The target is an Hpt domain-containing protein from Roseobacteraceae.

Target sequence: MIDWNRVKILRTELGAENFADVVGLFLDEMETELPKLPHADTQSELVDLLHFLKGGALNLGFAEFSELCRDGETKATGHGPQDVNIRQIVASYHQSRACFVDGLDKIDTD

Starting nanobody, numbered sequentially rather than by an antibody scheme: QVQLQESGGGLVQAGGSLRLSCAASGRTSIGFDMGWFRQAPGKEREFVAAIKTFGDSTYDADSVKGRFAISRDNAKNTVYLQMNSLKPEDTAVYYCAAYLYLEPYLTAETADYWGQGTQVTVSS

The two are predicted to dock like this:
């Protein structure tokens, strides 16, 4: 679900003092855009949203969620927006976020 | 949708200066790494300069080092390329690129968004 090697690389690159702020920034941006998925009226808007969410989530190691966004982007492009399982994508985000926060606390205490 | 709009291109004599701007709008991220590429007729698109969102890190191609400077105004979501001591070989279409995924080095192949390009022509 979470690529913890990516998370550790990001923490090393940013430094401990910046890591928490950058994590919060990416989570806030994704949580601003995620609720727009059910309301995307056009193929172009849905593709753009999924592409944005995929990129932001990859930075935080949300590997499973990012893959669902990539698959959704492909389906919206090739088959149309009606073939994208929006509810599955949204559910995967919330599951990934919970797993990430729980695992992040363990990394900080270890 | 993210839109990147370049401006500031034009015709200038060798030794002159230009300042390019790239304004980002739409679904933007404060976490974008951004850069400039250029493409001369009959040549491949080549890296010019990049600026990383986190930290003050910039990277320049050897061909422009000491002559071009990249900078960023985060309040305006705008990246600038100051081009000094321009040479005829700097003549190209200059493209702005933006990156959602944070990598150590920016390449044309991994850019998430591109601008339409702005022409820079340096006359002898």
């Amino acid at each position: 679900m979470i690529d913890w090697n990516r998370v550790k690389i990001l923490r090393t690159e940013l430094g401990a003092e910046n890591f928490a702020d950058v994590v919060g920034l990416f989570l806030d941006e994704m949580e601003t855009e995620l609720p727009k998925l059910p309301h995307a009226d056009t193929q172009s808007e849905l593709v753009d949203l999924l592409h944005f969410l995929k990129g932001g989530a990859l930075n935080l190691g949300f590997a499973e969620f990012s893959e669902l966004c990539r698959d959704g982007e492909t389906k919206a492009t090739g088959h149309g927006p009606q073939d994208v399982n929006i509810r599955q994508i949204v559910a995967s985000y919330h599951q990934s976020r919970a797993c990430f926060v729980d695992g992040l606390d363990k990394i900080d205490t270890d | 949708q993210v839109q990147l709009q370049e401006s500031g291109g034009g015709l200038v004599q060798a030794g002159g200066s230009l300042r390019l701007s790239c304004a980002a709008s739409g679904r933007t991220s404060i976490g974008f790494d951004m850069g400039w590429f250029r493409q001369a007729p009959g040549k491949e698109r080549e890296f010019v300069a990049a600026i990383k969102t986190f930290g003050d890190s910039t990277y320049d191609a050897d061909s422009v080092k000491g002559r071009f400077a990249i900078s960023r105004d985060n309040a305006k979501n705008t990246v600038y390329l100051q081009m000094n001591s321009l040479k005829p070989e700097d003549t190209a279409v200059y493209y702005c690129a933006a990156y959602l995924y944070l990598e150590p080095y920016l390449t044309a192949e991994t850019a998430d968004y591109w601008g339409q390009g702005t022409q820079v022509t340096v006359s002898s």

All structures here are modeled, so every effect on binding is a prediction rather than a measurement.

What happens when the binder takes R27Y in CDR1 and L102N in CDR3?

Result: Predicted affinity falls sharply. R27 forms salt bridges with target E33, E45 and D48, while L102 rests against target F26. The variant cannot be placed reliably, but losing both a positive charge and a nonpolar contact is a plausible cause.

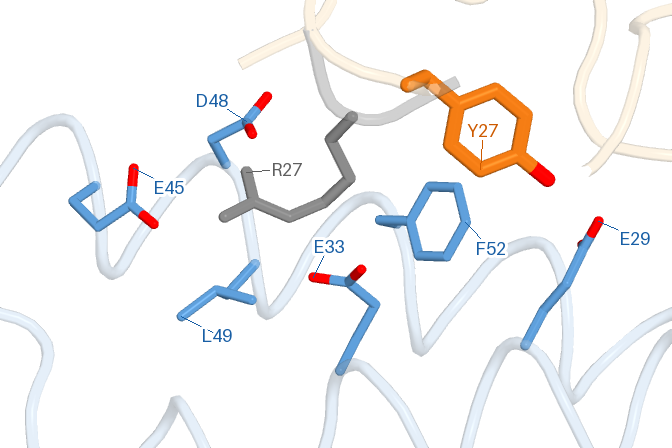
R27Y overlaid on the earlier pose near target E33, E45, D48 and F52, with the old side chain gray, the new one orange and target residues blue. Dashes in these pictures mark polar contacts in a single prediction; the text follows the consensus of the predictions, so the two can differ.

How does the binder respond to F54Y in CDR2 and Y113H in CDR3?

Result: It is predicted to bind far worse. F54 sits among target L14, V22, L25 and F26, and Y113 touches target H51. A hydroxyl may be unwelcome in that oily patch, though the variant has no dependable pose and either substitution could be responsible.

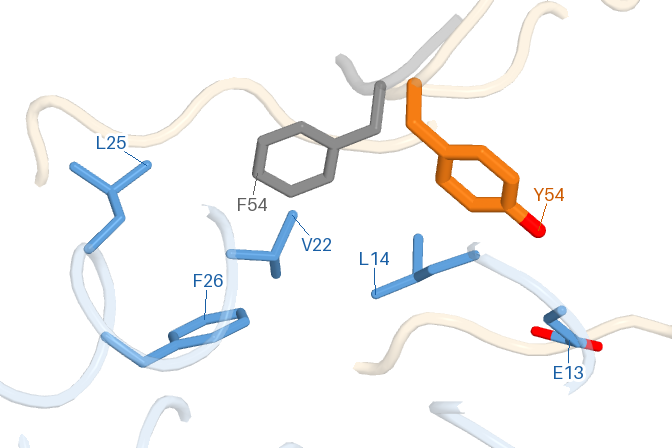
F54Y beside target L14, V22, L25 and F26.

What about R27W together with L100I in CDR3?

Result: The pair is predicted to impair binding. Tryptophan cannot replace R27's salt bridges, and isoleucine branches closer to the backbone than L100, which fits against target H51, F52 and G55. Either could matter, but the new contacts are uncertain.

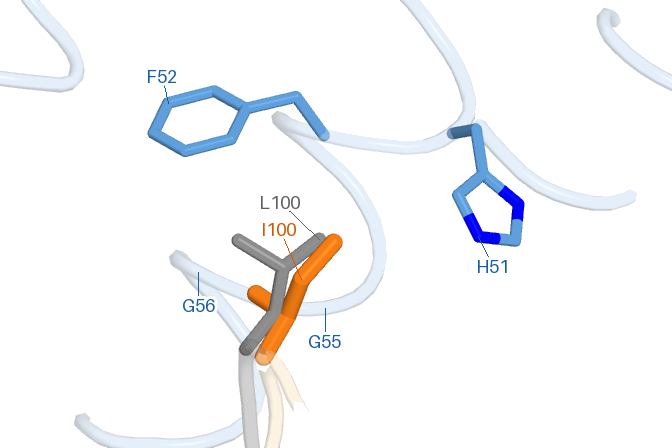
L100I near target H51, F52, G55 and G56.

What does Y101V in CDR3 do alone?

Result: It is predicted to improve binding and is carried forward. Tyrosine touches target R6, L58 and N59, whereas valine keeps L58 and meets target G55. A compact side chain may nestle better against the helix at this glycine. The gain comes despite R27 losing its bridge to target E45.

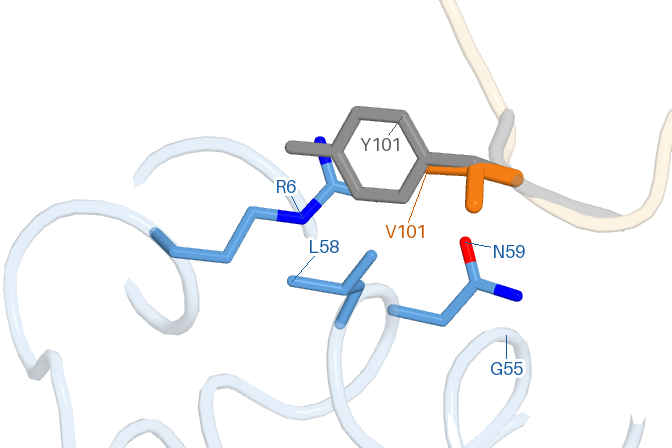
Y101V with target R6, G55, L58 and N59.

How do K52R and G55V, both in the binder's CDR2, affect this design?

Result: Predicted affinity rises, and both join Y101V in the best design so far. Neither original residue holds a steady contact. Now R52 forms a salt bridge with target E13 and V55 leans against it, plausibly giving the loop another foothold. R27 also regains its bridge to target E45.

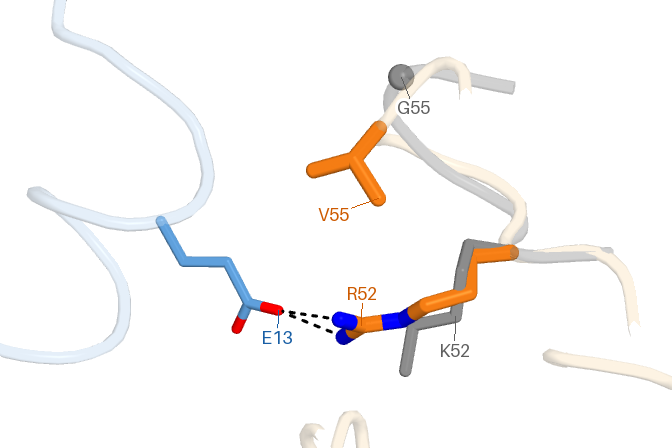
K52R and G55V next to target E13.

What comes of S29K and I30T in CDR1?

Result: They are predicted to diminish binding. S29 hydrogen-bonds to target E29 and touches target F52, while K29 turns to target D28 and T32. T30 adds contacts with target F26 and E29, but apparently too little to compensate, as R27 also loses target E45 and Y113 leaves target H51.

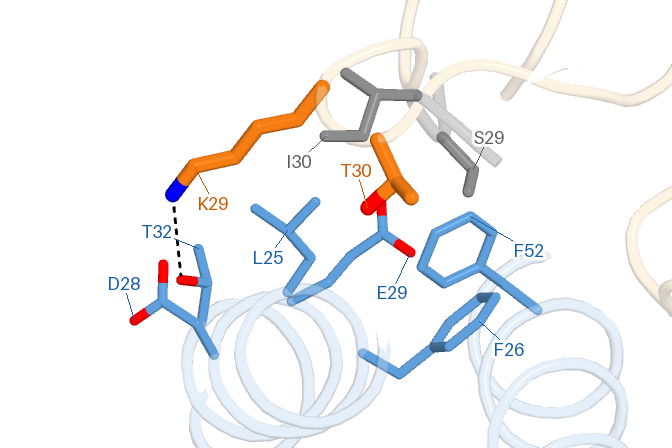
S29K and I30T among target L25, F26, D28, E29, T32 and F52.

And if S29K is paired with S57K in CDR2?

Result: This variant is predicted to bind worse. K29 again bridges to target D28, and binder position 57 has no steady contact before or after. R27 loses target E45 and L49, suggesting that CDR1 is unsettled.

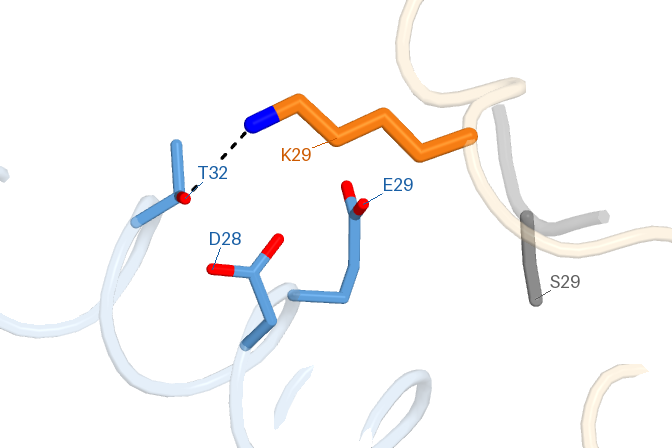
S29K near target D28, E29 and T32, with the old binder overlaid on the new pose.

How does CDR1 fare with R27Y and T28M?

Result: Predicted affinity falls. Y27 preserves arginine's packing against target E33, L49 and F52 but not its salt bridges, which suggests that charge matters here. Binder position 28 only grazes the target either way, and I30 loses its backbone hydrogen bond to target E29.

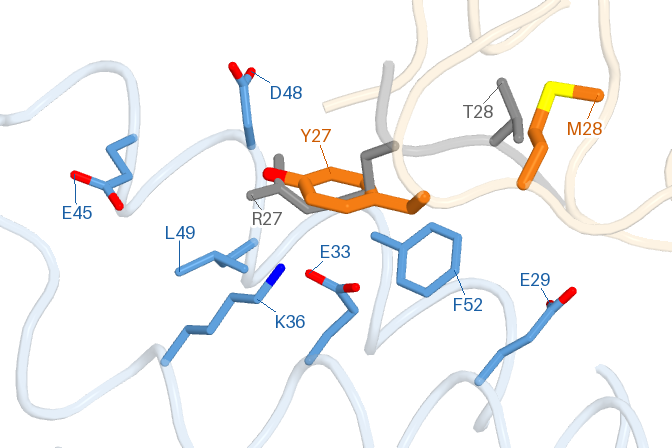
R27Y and T28M with target E29, E33, E45, L49 and F52.

What is the effect of R27G by itself?

Result: It is predicted to impair binding. Glycine has no side chain to supply arginine's salt bridges or packing. Nearby, S29 leaves target F52 and I30 loses its backbone bond to target E29, so R27 probably helps position the loop too.

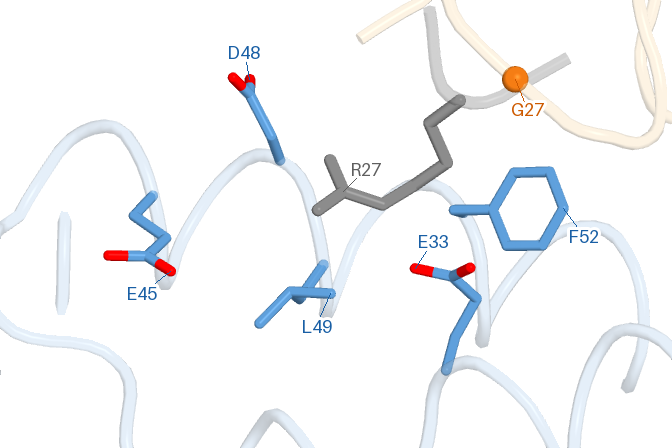
R27G near target E33, E45, D48, L49 and F52.

What if CDR3 takes L100R along with the reversion V101Y?

Result: The variant is predicted to bind much worse. Its pose is unresolved, but arginine brings length and charge to the spot where leucine lies against target H51, F52 and G55. Undoing the earlier gain from valine probably adds to the cost.

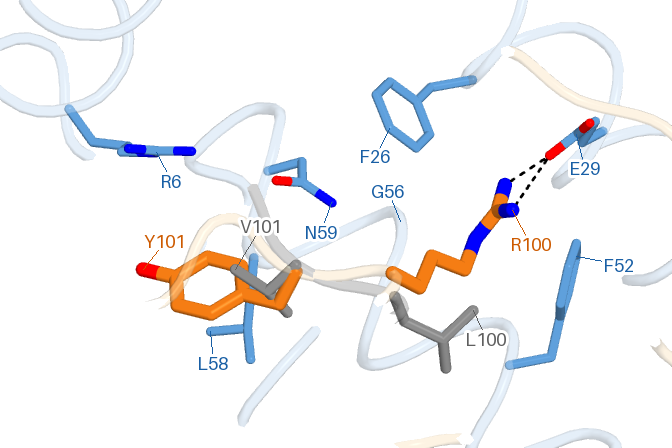
L100R and V101Y with target R6, F26, E29, F52, L58 and N59.

What does S57K do without a partner?

Result: It is predicted to diminish binding. Neither serine nor lysine steadily touches the target, and the only contact lost is between binder Y113 and target H51. The contacts offer no clear explanation.

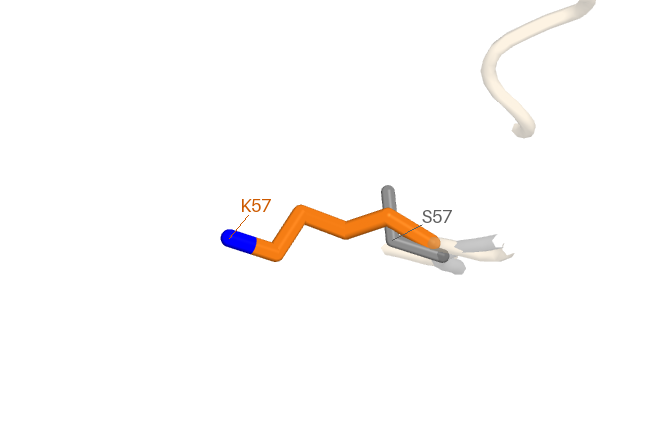
S57K, with no target residue close enough to draw.

How do V55K in CDR2 and L102N work together?

Result: Predicted affinity falls steeply. V55 rests on target E13, while L102 touches target F26 and bonds through its backbone to target R6 and N59. No reliable pose emerges. Both variants containing L102N fare badly, hinting that this position prefers a nonpolar residue, although neither isolates it.

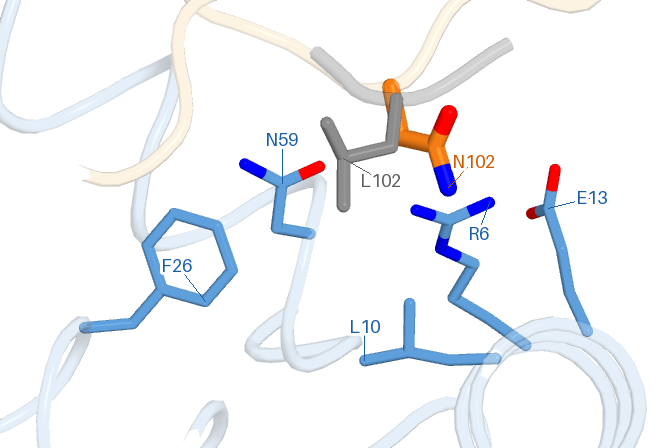
L102N overlaid on the earlier pose near target R6, L10, E13, F26 and N59.

What follows from T28S in CDR1 plus L102Y?

Result: The pair is predicted to impair binding. S28 gains a hydrogen bond to target E29, but S29 loses its own, along with its contact with target F52. Y102 keeps the backbone bonds and packs against target L10 and E13 instead of F26. The cost could lie in either loop.

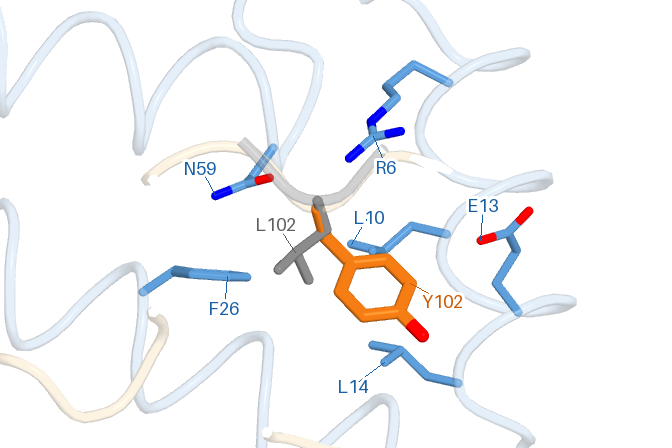
L102Y among target R6, L10, E13, F26 and N59.

What happens when S29K comes with G31L, also in CDR1?

Result: They are predicted to boost binding, and both enter the best design so far. K29 now bridges to target E29, rather than D28 as in earlier variants, and touches target L25. I30 trades its backbone bond for packing against target F26, E29 and F52. L31 makes no steady contact, so replacing flexible glycine may help by reshaping the loop, though it is never tested alone.

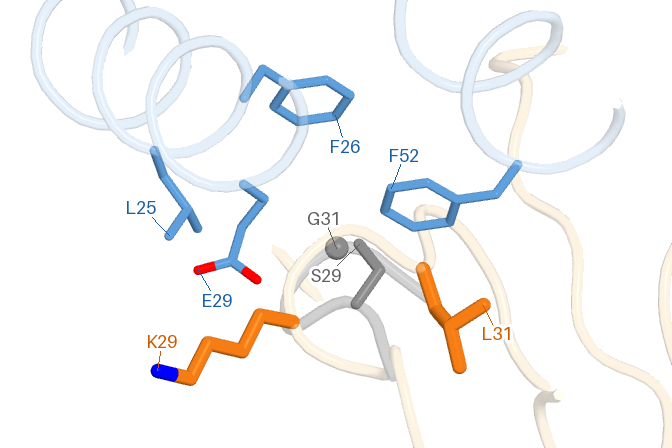
S29K and G31L with target L25, F26, E29 and F52.

How does CDR3 respond to V101I and D112T?

Result: Predicted affinity falls a long way. V101 fits against target G55 and L58, and D112 hydrogen-bonds to target H51. Isoleucine may crowd the first site, or threonine may fail to hold the histidine, but the model cannot place this variant with confidence.

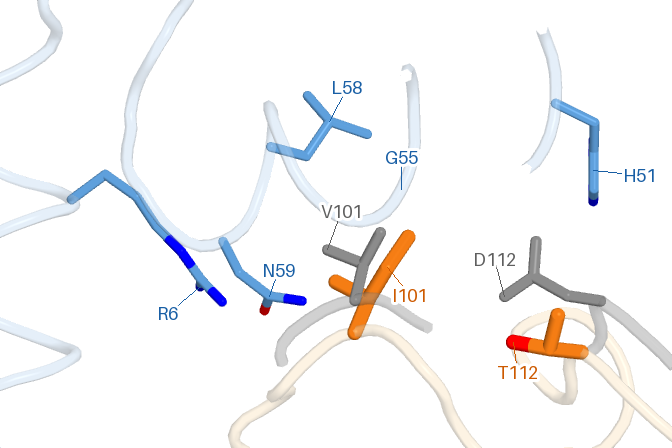
V101I and D112T near target H51, G55 and L58.

What does S57K do now that K29 and L31 are in place?

Result: Predicted binding is essentially unchanged, and the substitution is not kept. Serine and lysine both merely brush target E13. A positive charge near an acidic residue does not necessarily make a salt bridge.

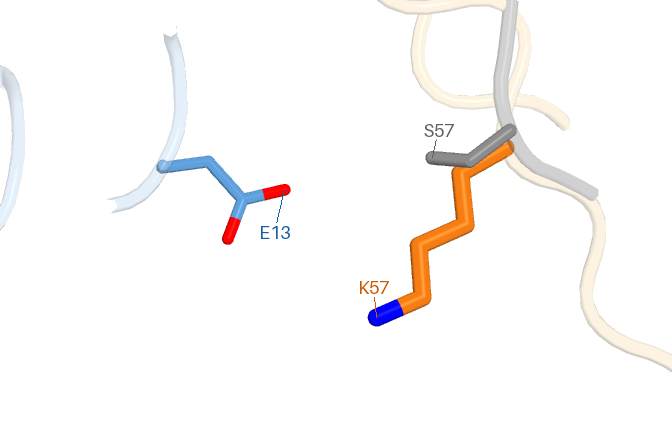
S57K beside target E13.

What about L100I combined with D112N?

Result: The variant is predicted to bind far worse. I100 keeps the backbone bond to target N59 but loses leucine's packing against target H51, F52 and G55, while N112 lets go of H51. Both substitutions look conservative, yet this surface seems sensitive to branching, charge or both.

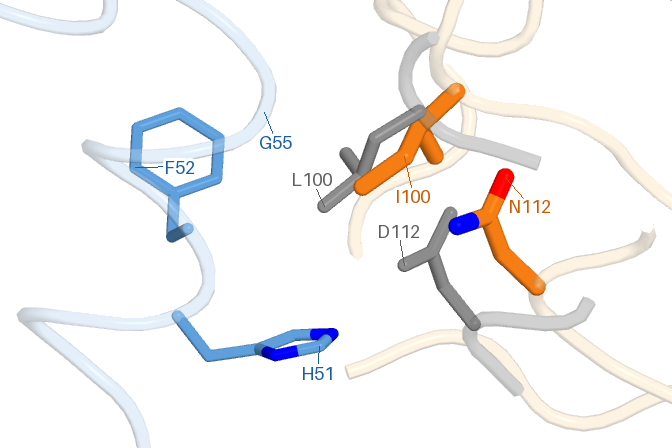
L100I and D112N with target H51, F52 and G55.

How does the binder fare with R52M and L102F?

Result: They are predicted to diminish binding. Neutral methionine loses arginine's salt bridge and scarcely reaches target E13. F102 retains the backbone bonds and leucine's current contacts with target I9 and E13, but misses target L10. Either loss could contribute.

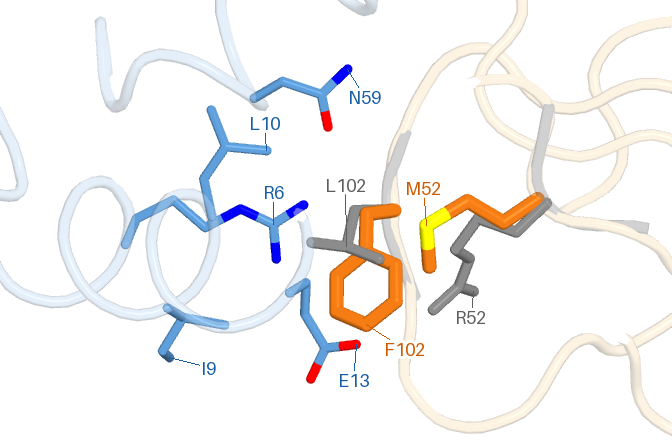
R52M and L102F near target R6, I9, L10, E13 and N59.

The best design overall carries S29K, G31L, K52R, G55V and Y101V. It has a confidently modeled interface and is predicted to bind far better than the starting nanobody.

Its sequence: QVQLQESGGGLVQAGGSLRLSCAASGRTKILFDMGWFRQAPGKEREFVAAIRTFVDSTYDADSVKGRFAISRDNAKNTVYLQMNSLKPEDTAVYYCAAYLVLEPYLTAETADYWGQGTQVTVSS

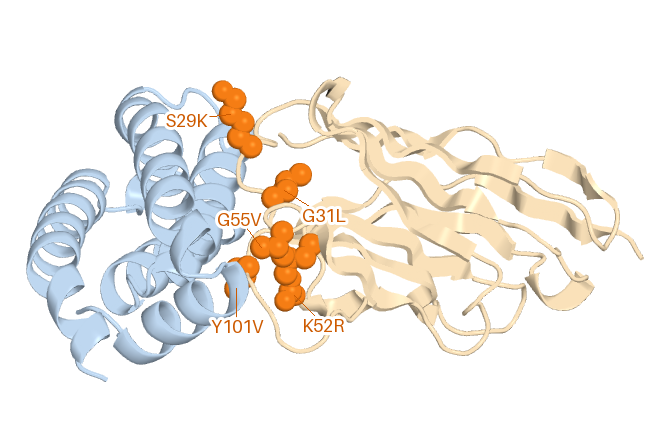
The whole complex, with the target pale blue, the binder pale orange and side chains that differ from the start as orange spheres.

The predictions favor a binder that covers this target's nonpolar helix surfaces and reaches its glutamates with long, positive side chains. R27 pairs with target E33, K29 with target E29 and R52 with target E13. Context matters: K29 is favored only alongside L31, and R52 arrives together with V55. Binder I30, F32 and F54 supply nonpolar packing around target F26.

In CDR3, the models favor leucine at 100 against target H51, F52 and G55, compact valine at 101, leucine at 102 and aspartate at 112 facing target H51. Backbone hydrogen bonds to target R6 and N59 also hold this loop, but they can persist in variants predicted to bind worse, so side-chain fit appears to matter as well.

The predictions argue against removing R27, and lysine at binder position 57 brings no benefit. With less certainty, because these substitutions come in pairs, they also disfavor neutralizing R52 or D112, adding a hydroxyl to F54, putting isoleucine or arginine at 100, and placing asparagine or an aromatic ring at 102.